# Nanobody replacements on a helical face of an At1g12620-like repeat protein

The binder covers a helical surface of the pentatricopeptide repeat-containing protein At1g12620-like from Euphorbiaceae, where aromatic and aliphatic side chains lie beside a stretch rich in acidic and basic residues. The target sequence may represent just one domain of the protein.

Target sequence: MACANKGNLDEALTLFKAMEKSRLKVNCVSYNILINGMCRAGRLTDAKELFSRLFEKGLQPDVYTYSIIIKGLCNEGLLDEAYKVFRGMEECGCLPNGCCYNVIIQGFLRHKDIPEATLLIDEMVDKGFSADATTFELGL

Starting nanobody (VHH): EVKLVESGGGLVQPGGSLRLSCAASGSIDGLSVMGWYRQTPGKQRDLVADITRLGITRYGDSVKGRFTISRDNTKNTVYLQMNSLKPEDTAVYYCYGIDVALTQYWGQGTQVTVSS

Predicted complex (target, then binder):
Amino acid sequence: MACANKGNLDEALTLFKAMEKSRLKVNCVSYNILINGMCRAGRLTDAKELFSRLFEKGLQPDVYTYSIIIKGLCNEGLLDEAYKVFRGMEECGCLPNGCCYNVIIQGFLRHKDIPEATLLIDEMVDKGFSADATTFELGL
Amino acid sequence: EVKLVESGGGLVQPGGSLRLSCAASGSIDGLSVMGWYRQTPGKQRDLVADITRLGITRYGDSVKGRFTISRDNTKNTVYLQMNSLKPEDTAVYYCYGIDVALTQYWGQGTQVTVSS
Repeated sequence: MACANKGNLDEALTLFKAMEKSRLKVNCVSYNILINGMCRAGRLTDAKELFSRLFEKGLQPDVYTYSIIIKGLCNEGLLDEAYKVFRGMEECGCLPNGCCYNVIIQGFLRHKDIPEATLLIDEMVDKGFSADATTFELGL
Repeated sequence: EVKLVESGGGLVQPGGSLRLSCAASGSIDGLSVMGWYRQTPGKQRDLVADITRLGITRYGDSVKGRFTISRDNTKNTVYLQMNSLKPEDTAVYYCYGIDVALTQYWGQGTQVTVSS
């Protein structure tokens, strides 16, 4: 059952690549759908490749794009990479919102990196955002 | 292509200091995060420190208080001041950087040896 949805994603990726070659409308929303599917399936290498292709096509990731990648990385325990992505958002002109902060904080809390989670919580509050219910429960 | 070149490694006595530098060259608009990892034989690379373009720093637990990272964005260069060096700081120190497209770049590494 671990690979039950693999065929659907591969078919979607094949169709997506065909659309790219034919210059059919491919936008950030289309990339976000595939990136999210890859992250949910644990296919982070594919998700990161699609993220890179977004830049190659002259598109710009939005806050949702970053949140999907950050959440996927956190779910796989790749906190160091999630942190780097989070810090890169602002450098790209994409300001983290409350959702982004809560996503990465939850990742650090679930993996017991309390010192870094605390620093990120302080930063979130300083920026005027609040912990959501999940973040509050994880923080005890 | 982005290339990272480390300098400043070497042999030092316990309690001594070293300053590492790493310059990024090539066609770059700047790296969002730059920093240092270190590796001893048979172990994974461990975070030493990193710094964003805006100056937000992060340090590994074992170096906090002894090492200071800084960055000159106009030169695309990151520096690591290492004070109060201990034998357990002996490692190959790798500069790294990540761009906005999530491409990671690594230097060739520089040996730091702390021994009497």

Residues are numbered sequentially along each chain, not by an antibody scheme. All structures and binding outcomes here come from computation, and none has been measured. Each design is made from the best one so far, the incumbent, and compared with it.

## S32->T

S32->T in CDR1 is predicted to improve binding. Serine lies against target E91, and threonine keeps that contact while also reaching target G88. Its extra methyl group plausibly fills space left open by the glycine. Elsewhere, binder R53 gains a backbone hydrogen bond with target E91, and binder A101 loses contact with target F55. This design becomes the incumbent.

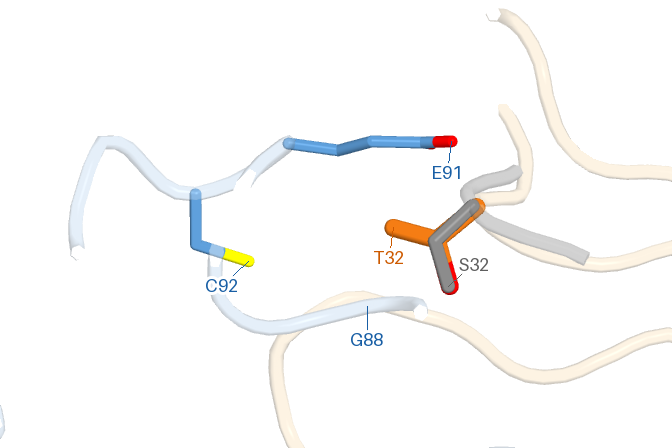
S32->T beside target G88, E91 and C92, with the old side chain gray, the new one orange and target residues blue. Here and below, any dashes link polar atoms that lie close in one sampled model; the text follows the consensus of the predictions, so the two can differ.

## T32->V

T32->V is predicted to weaken binding greatly. Threonine rests on target G88 and E91, but the valine design cannot be placed reliably, leaving no new contacts to compare. Valine has nearly the same shape, with a methyl in place of the hydroxyl, and the contacts do not explain so large an effect. T32 stays.

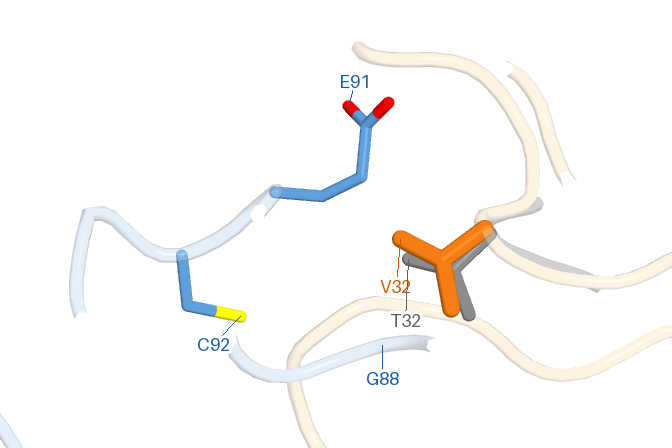
T32->V near target G88, E91 and C92.

## Q104->Y

In CDR3, Q104->Y is computed to be unfavorable. Glutamine only grazes target E81, whereas the tyrosine ring lies against target E81 and K84. However, binder R58 now sits near the like-charged target K84. Repulsion might offset the added packing in this setting, though the cause is uncertain. The incumbent stands.

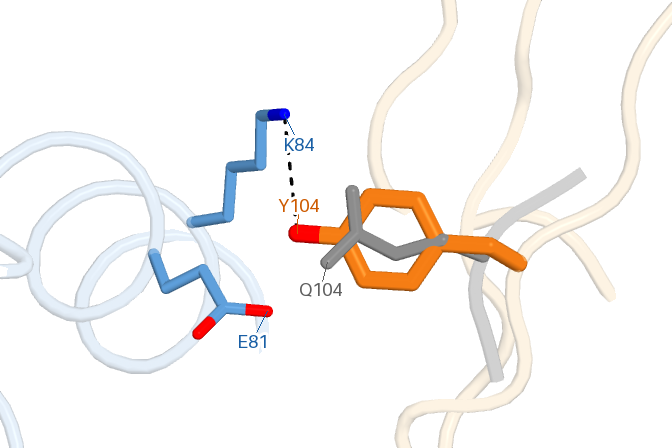
Q104->Y with target E81 and K84.

## V100->I

Predicted binding is about the same with V100->I. This CDR3 valine touches target C92, and the longer isoleucine also reaches target F55. The nonpolar patch seems to accept either side chain, but the extra contact brings no clear benefit, and V100 is retained.

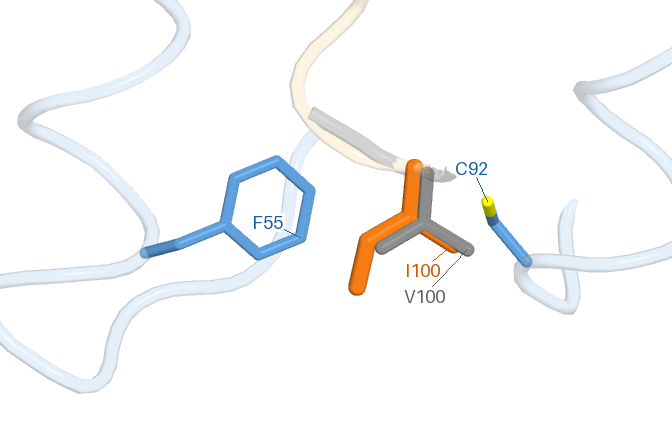
V100->I beside target F55 and C92.

## L54->T + I56->T

The CDR2 pair L54->T + I56->T is computed to be roughly neutral. Position 54 trades packing against target E91 for a hydrogen bond to it. At position 56, isoleucine leans on target R87, while the smaller threonine only skims target Y83 and R87. Binder R53 also loses its backbone hydrogen bond with target E91. Gains and losses may cancel, and neither replacement is kept.

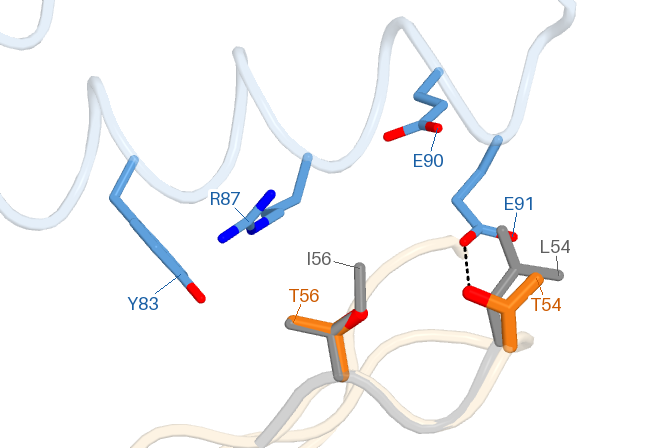
L54->T + I56->T among target Y83, R87, E90 and E91.

## L54->R

L54->R is predicted to strengthen binding. Leucine simply rests against target E91. Arginine lies along target E90, forms a salt bridge with it, and makes a backbone hydrogen bond with target E91. A long, positive side chain suits these adjacent glutamates, which probably accounts for the gain. R54 is carried forward.

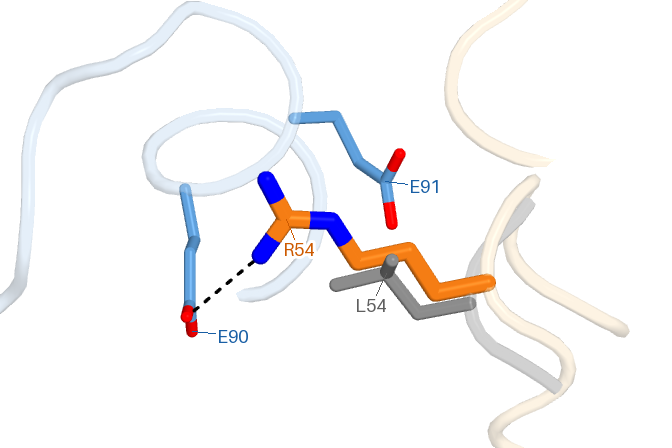
L54->R next to target E90 and E91.

## I98->F

The CDR3 replacement I98->F is computed to be favorable. Isoleucine contacts target K84, and phenylalanine spans both target K84 and V85. The ring likely covers more of the nonpolar surface formed by the valine and the lysine's hydrocarbon stem. Binder R58 also gains contact with target E116, while binder R53 eases away from target E91. F98 joins the incumbent.

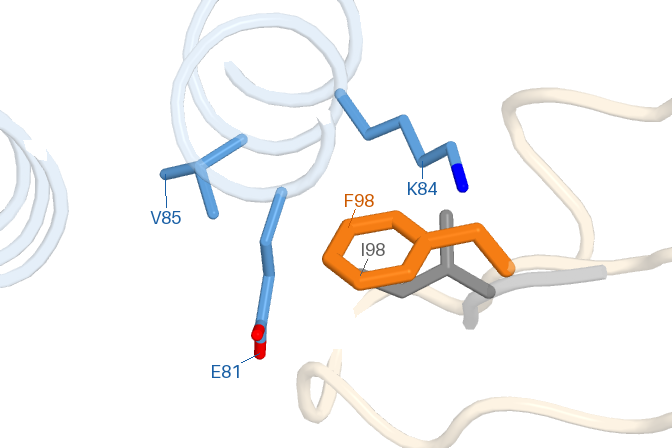
I98->F with target E81, K84 and V85.

## D50->P + T52->S

Together, D50->P + T52->S are predicted to impair binding severely. In the incumbent's CDR2, D50 has only marginal contact with target Y83 and K84, while T52 sits against target R87 and E91. The new design yields no trustworthy complex. Proline may distort the strand leading into the loop, and serine lacks threonine's methyl group, but their effects cannot be separated. Both are discarded.

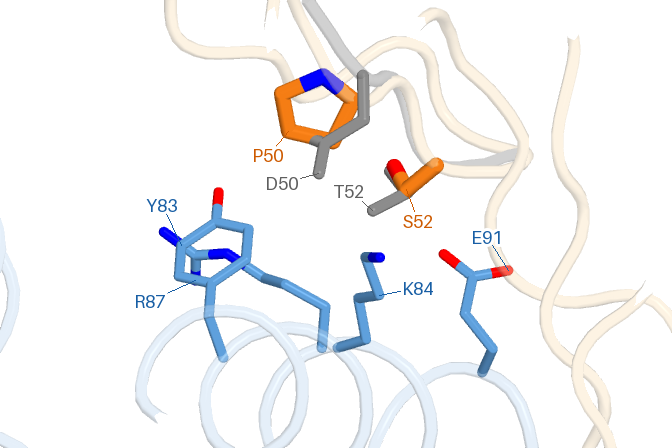
D50->P + T52->S laid onto the earlier design's pose, with target Y83, K84, R87 and E91.

## F98->W

F98->W is predicted to weaken binding. Tryptophan keeps the contact with target K84 but exchanges target V85 for the acidic E81. Framework residue Y37 of the binder also stops packing against target K84. The larger ring appears to fit this space less well than phenylalanine, which stays.

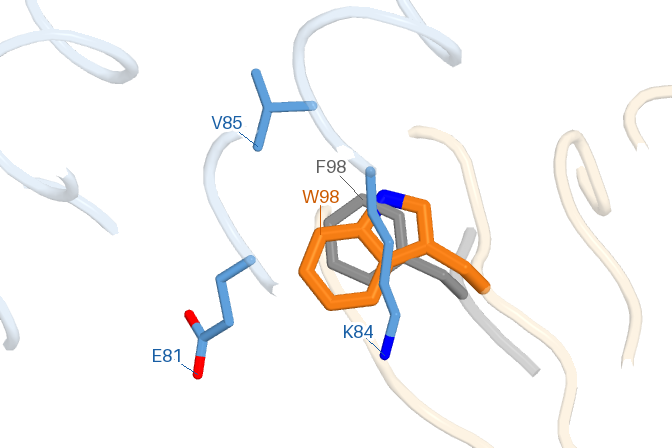
F98->W beside target E81, K84 and V85.

## R54->Y

R54->Y is computed to be unfavorable. In the incumbent, arginine forms salt bridges with target E90 and E91 and a backbone hydrogen bond with the latter. Tyrosine merely lies against E91. Binder R53 picks up a salt bridge and a backbone hydrogen bond with that glutamate, but nothing replaces the link to target E90. This suggests that the charge pairing matters more than bulk, and R54 remains.

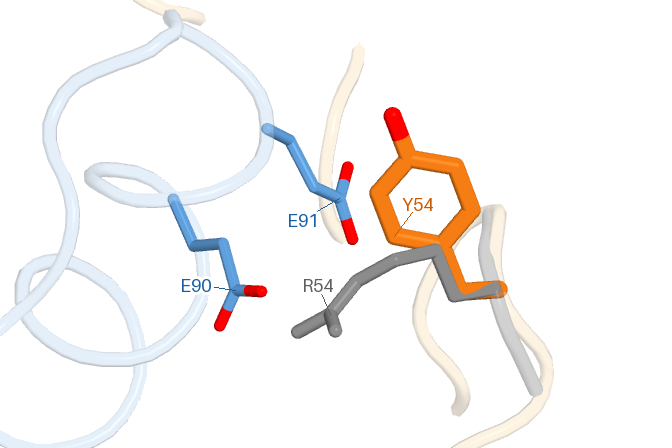
R54->Y near target E90 and E91.

## F98->I + L102->F

F98->I + L102->F, both in CDR3, are predicted to weaken binding sharply. Position 98 loses target V85 and retains only K84. Binder L102 touches target F51 and V85, and phenylalanine there adds target Y66 and I69. Binder R58 loses contact with target E116. Undoing the earlier gain at position 98 probably contributes, so the cost of F102 itself is unclear. The incumbent is unchanged.

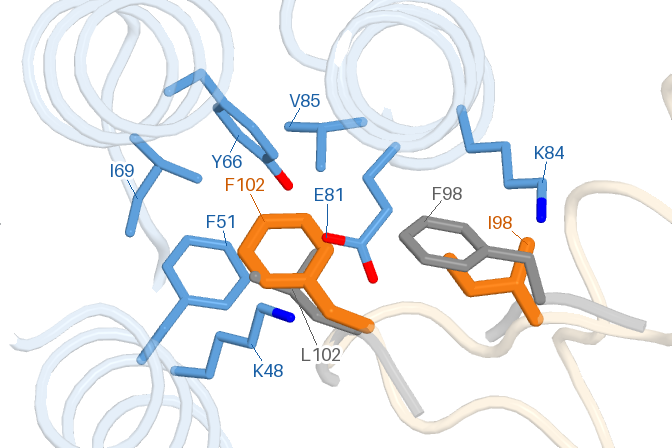
F98->I + L102->F among target K48, F51, Y66, I69, E81, K84 and V85.

## T32->R + L102->F

The combination T32->R + L102->F is computed to be highly unfavorable. Arginine keeps threonine's contacts with target G88 and E91 and adds C92. Phenylalanine keeps target F51 and V85 and adds K48, I69 and L73, while binder A101 gains a backbone hydrogen bond with target S52.

Against this, binder R54 loses its salt bridge to target E91, and binder Y37 and R58 lose packing with target K84 and E116, respectively. The bulkier side chains may unsettle the surrounding interface even as they touch more of the target. Neither can be blamed alone, and neither is kept.

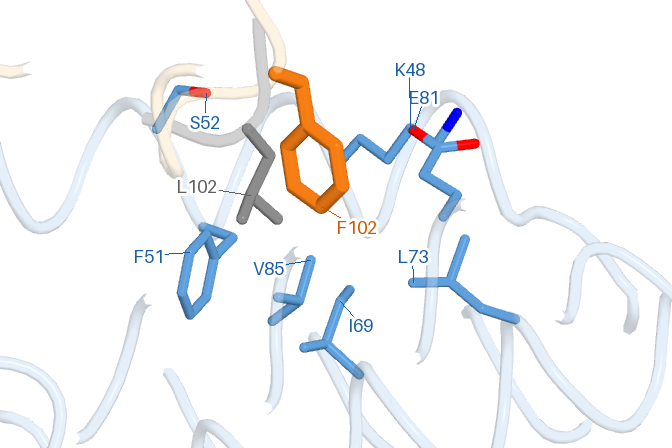
L102->F with target K48, F51, S52, I69, L73, E81 and V85.

## R53->K + R58->H

In CDR2, R53->K + R58->H is predicted to impair binding greatly. Position 53 hardly meets target E91 with either side chain. Histidine at position 58 still lies against target Y83 and hydrogen-bonds to target E116, but arginine's salt bridge to target D80 is gone. Histidine is shorter and mostly uncharged, making that lost bridge a likely cause, although the pair does not isolate it. Both arginines stay.

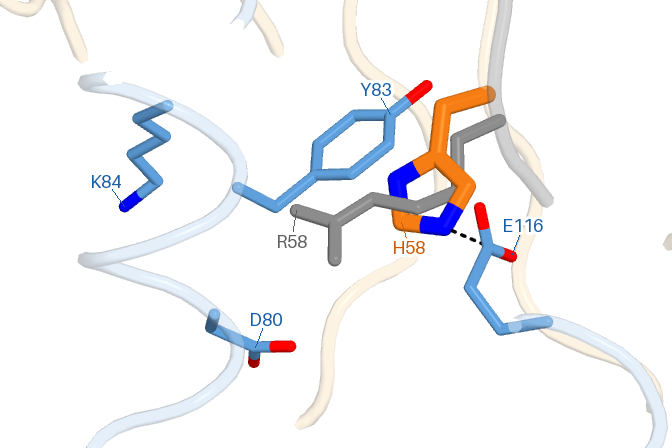
R58->H beside target D80, Y83, K84 and E116.

## T32->E + T57->V

T32->E + T57->V is computed to be strongly unfavorable. Binder T32 normally sits on target G88 and E91, while T57 in CDR2 only brushes target Y83. No dependable binding arrangement emerges for the new design. A glutamate beside target E91 could be repelled, but an effect of V57 cannot be excluded. The incumbent keeps both threonines.

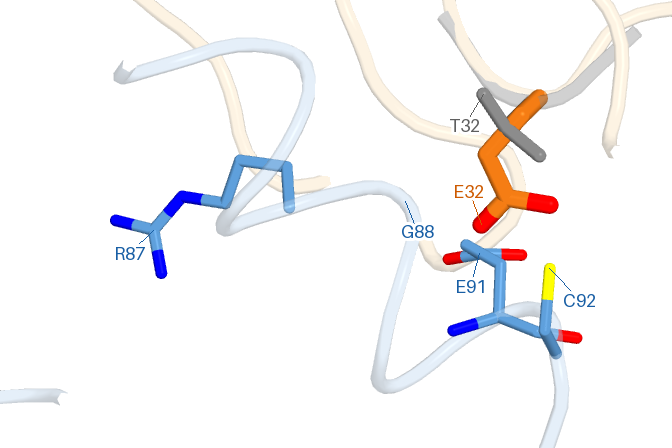
T32->E laid onto the earlier design's pose, with target R87, G88, E91 and C92.

## V100->I + Q104->Y

V100->I + Q104->Y is predicted to improve binding. Valine now touches target F55 and C92, and isoleucine extends this to target Y66 and G88. Tyrosine exchanges glutamine's hydrogen bond to target E81 for packing against E81 and K84. Binder F98 gains target E81 and binder A101 regains target F55, while binder Y37, R58 and L102 lose packing with target K84, E116 and V85, respectively.

Broader coverage by CDR3 may explain the gain. Made singly, these replacements are neutral and unfavorable, respectively, but those earlier designs lack R54 and F98. The difference could therefore come from the pairing or from the changed background. Both replacements enter the incumbent.

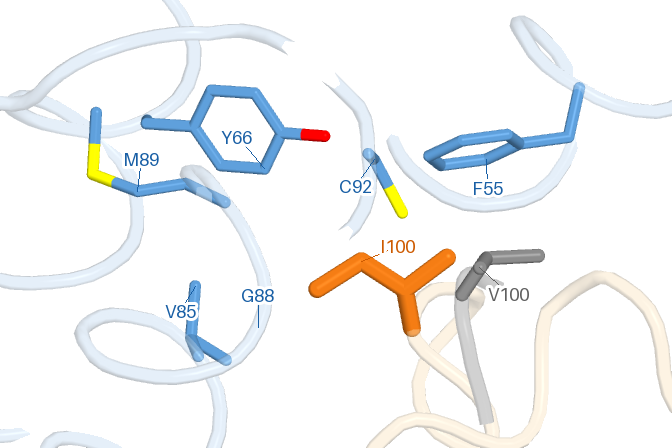
V100->I among target F55, Y66, V85, G88, M89 and C92.

## R58->K + Y96->R

R58->K + Y96->R is predicted to weaken binding by a wide margin. Lysine keeps the charge at position 58 but loses the salt bridge to target D80 and the packing against target Y83. At position 96 in CDR3, a ring resting on target K84 gives way to a positive charge close to that lysine.

Binder Y37 also loses its hydrogen bonds to target D80 and K84, and binder Y104 loses contact with K84. Binder D50 gains a salt bridge to that lysine but sits near the like-charged target D80. The pair seems to disrupt a connected polar network, and it is dropped.

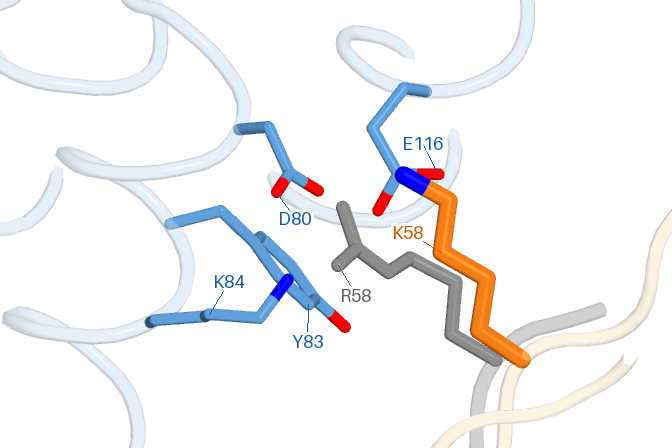
R58->K near target D80, Y83, K84 and E116.

## T32->V

On the current incumbent, T32->V leaves predicted binding essentially unchanged. Valine touches target G88 and E91 just as threonine does, suggesting that shape suffices here without the hydroxyl. The same replacement is strongly unfavorable in the earlier background, so the intervening changes may have made the interface more tolerant. T32 is retained.

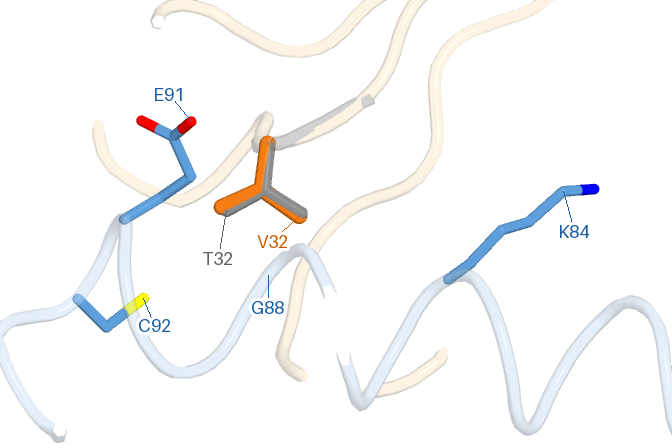
T32->V with target K84, G88, E91 and C92.

## S32->T + L54->R + I98->F + V100->I + Q104->Y

The best design overall carries these five replacements. Together they are predicted to strengthen binding greatly over the starting nanobody, and the interface is modelled with confidence.

Final sequence: EVKLVESGGGLVQPGGSLRLSCAASGSIDGLTVMGWYRQTPGKQRDLVADITRRGITRYGDSVKGRFTISRDNTKNTVYLQMNSLKPEDTAVYYCYGFDIALTYYWGQGTQVTVSS

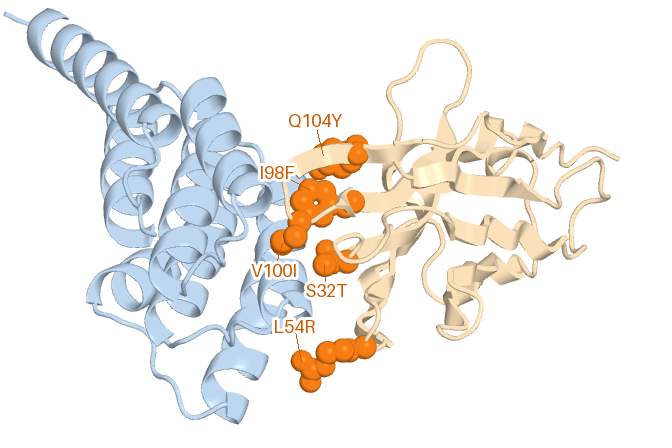
The whole final complex, with the target pale blue, the binder pale orange and side chains that differ from the start as orange spheres.

## What this target wants from a binder

The predictions favor arginines facing the target's acidic residues: binder R54 at target E90 and E91, and binder R58 at target D80. Support for R54 is direct, whereas R58 is only ever replaced alongside another residue. Around target K84 they favor aromatic side chains, with binder Y96, F98 and Y104 packed against it and binder Y37 hydrogen-bonded to it and to target D80. Phenylalanine, which also reaches target V85, suits position 98 better than isoleucine or tryptophan.

A small, branched side chain, most dependably threonine, suits binder position 32 over target G88. Aliphatic residues cover the nonpolar patch, with binder I100 on target F55, Y66 and C92, and binder L102 on target F51. The benefit of I100 and Y104 appears only when they come together, with R54 and F98 present.

The predictions argue against tyrosine at binder position 54 and tryptophan at 98. Paired replacements also suggest avoiding charge at 32, proline at 50, histidine or lysine at 58, arginine at 96 and phenylalanine at 102, even where the new side chain touches more of the target.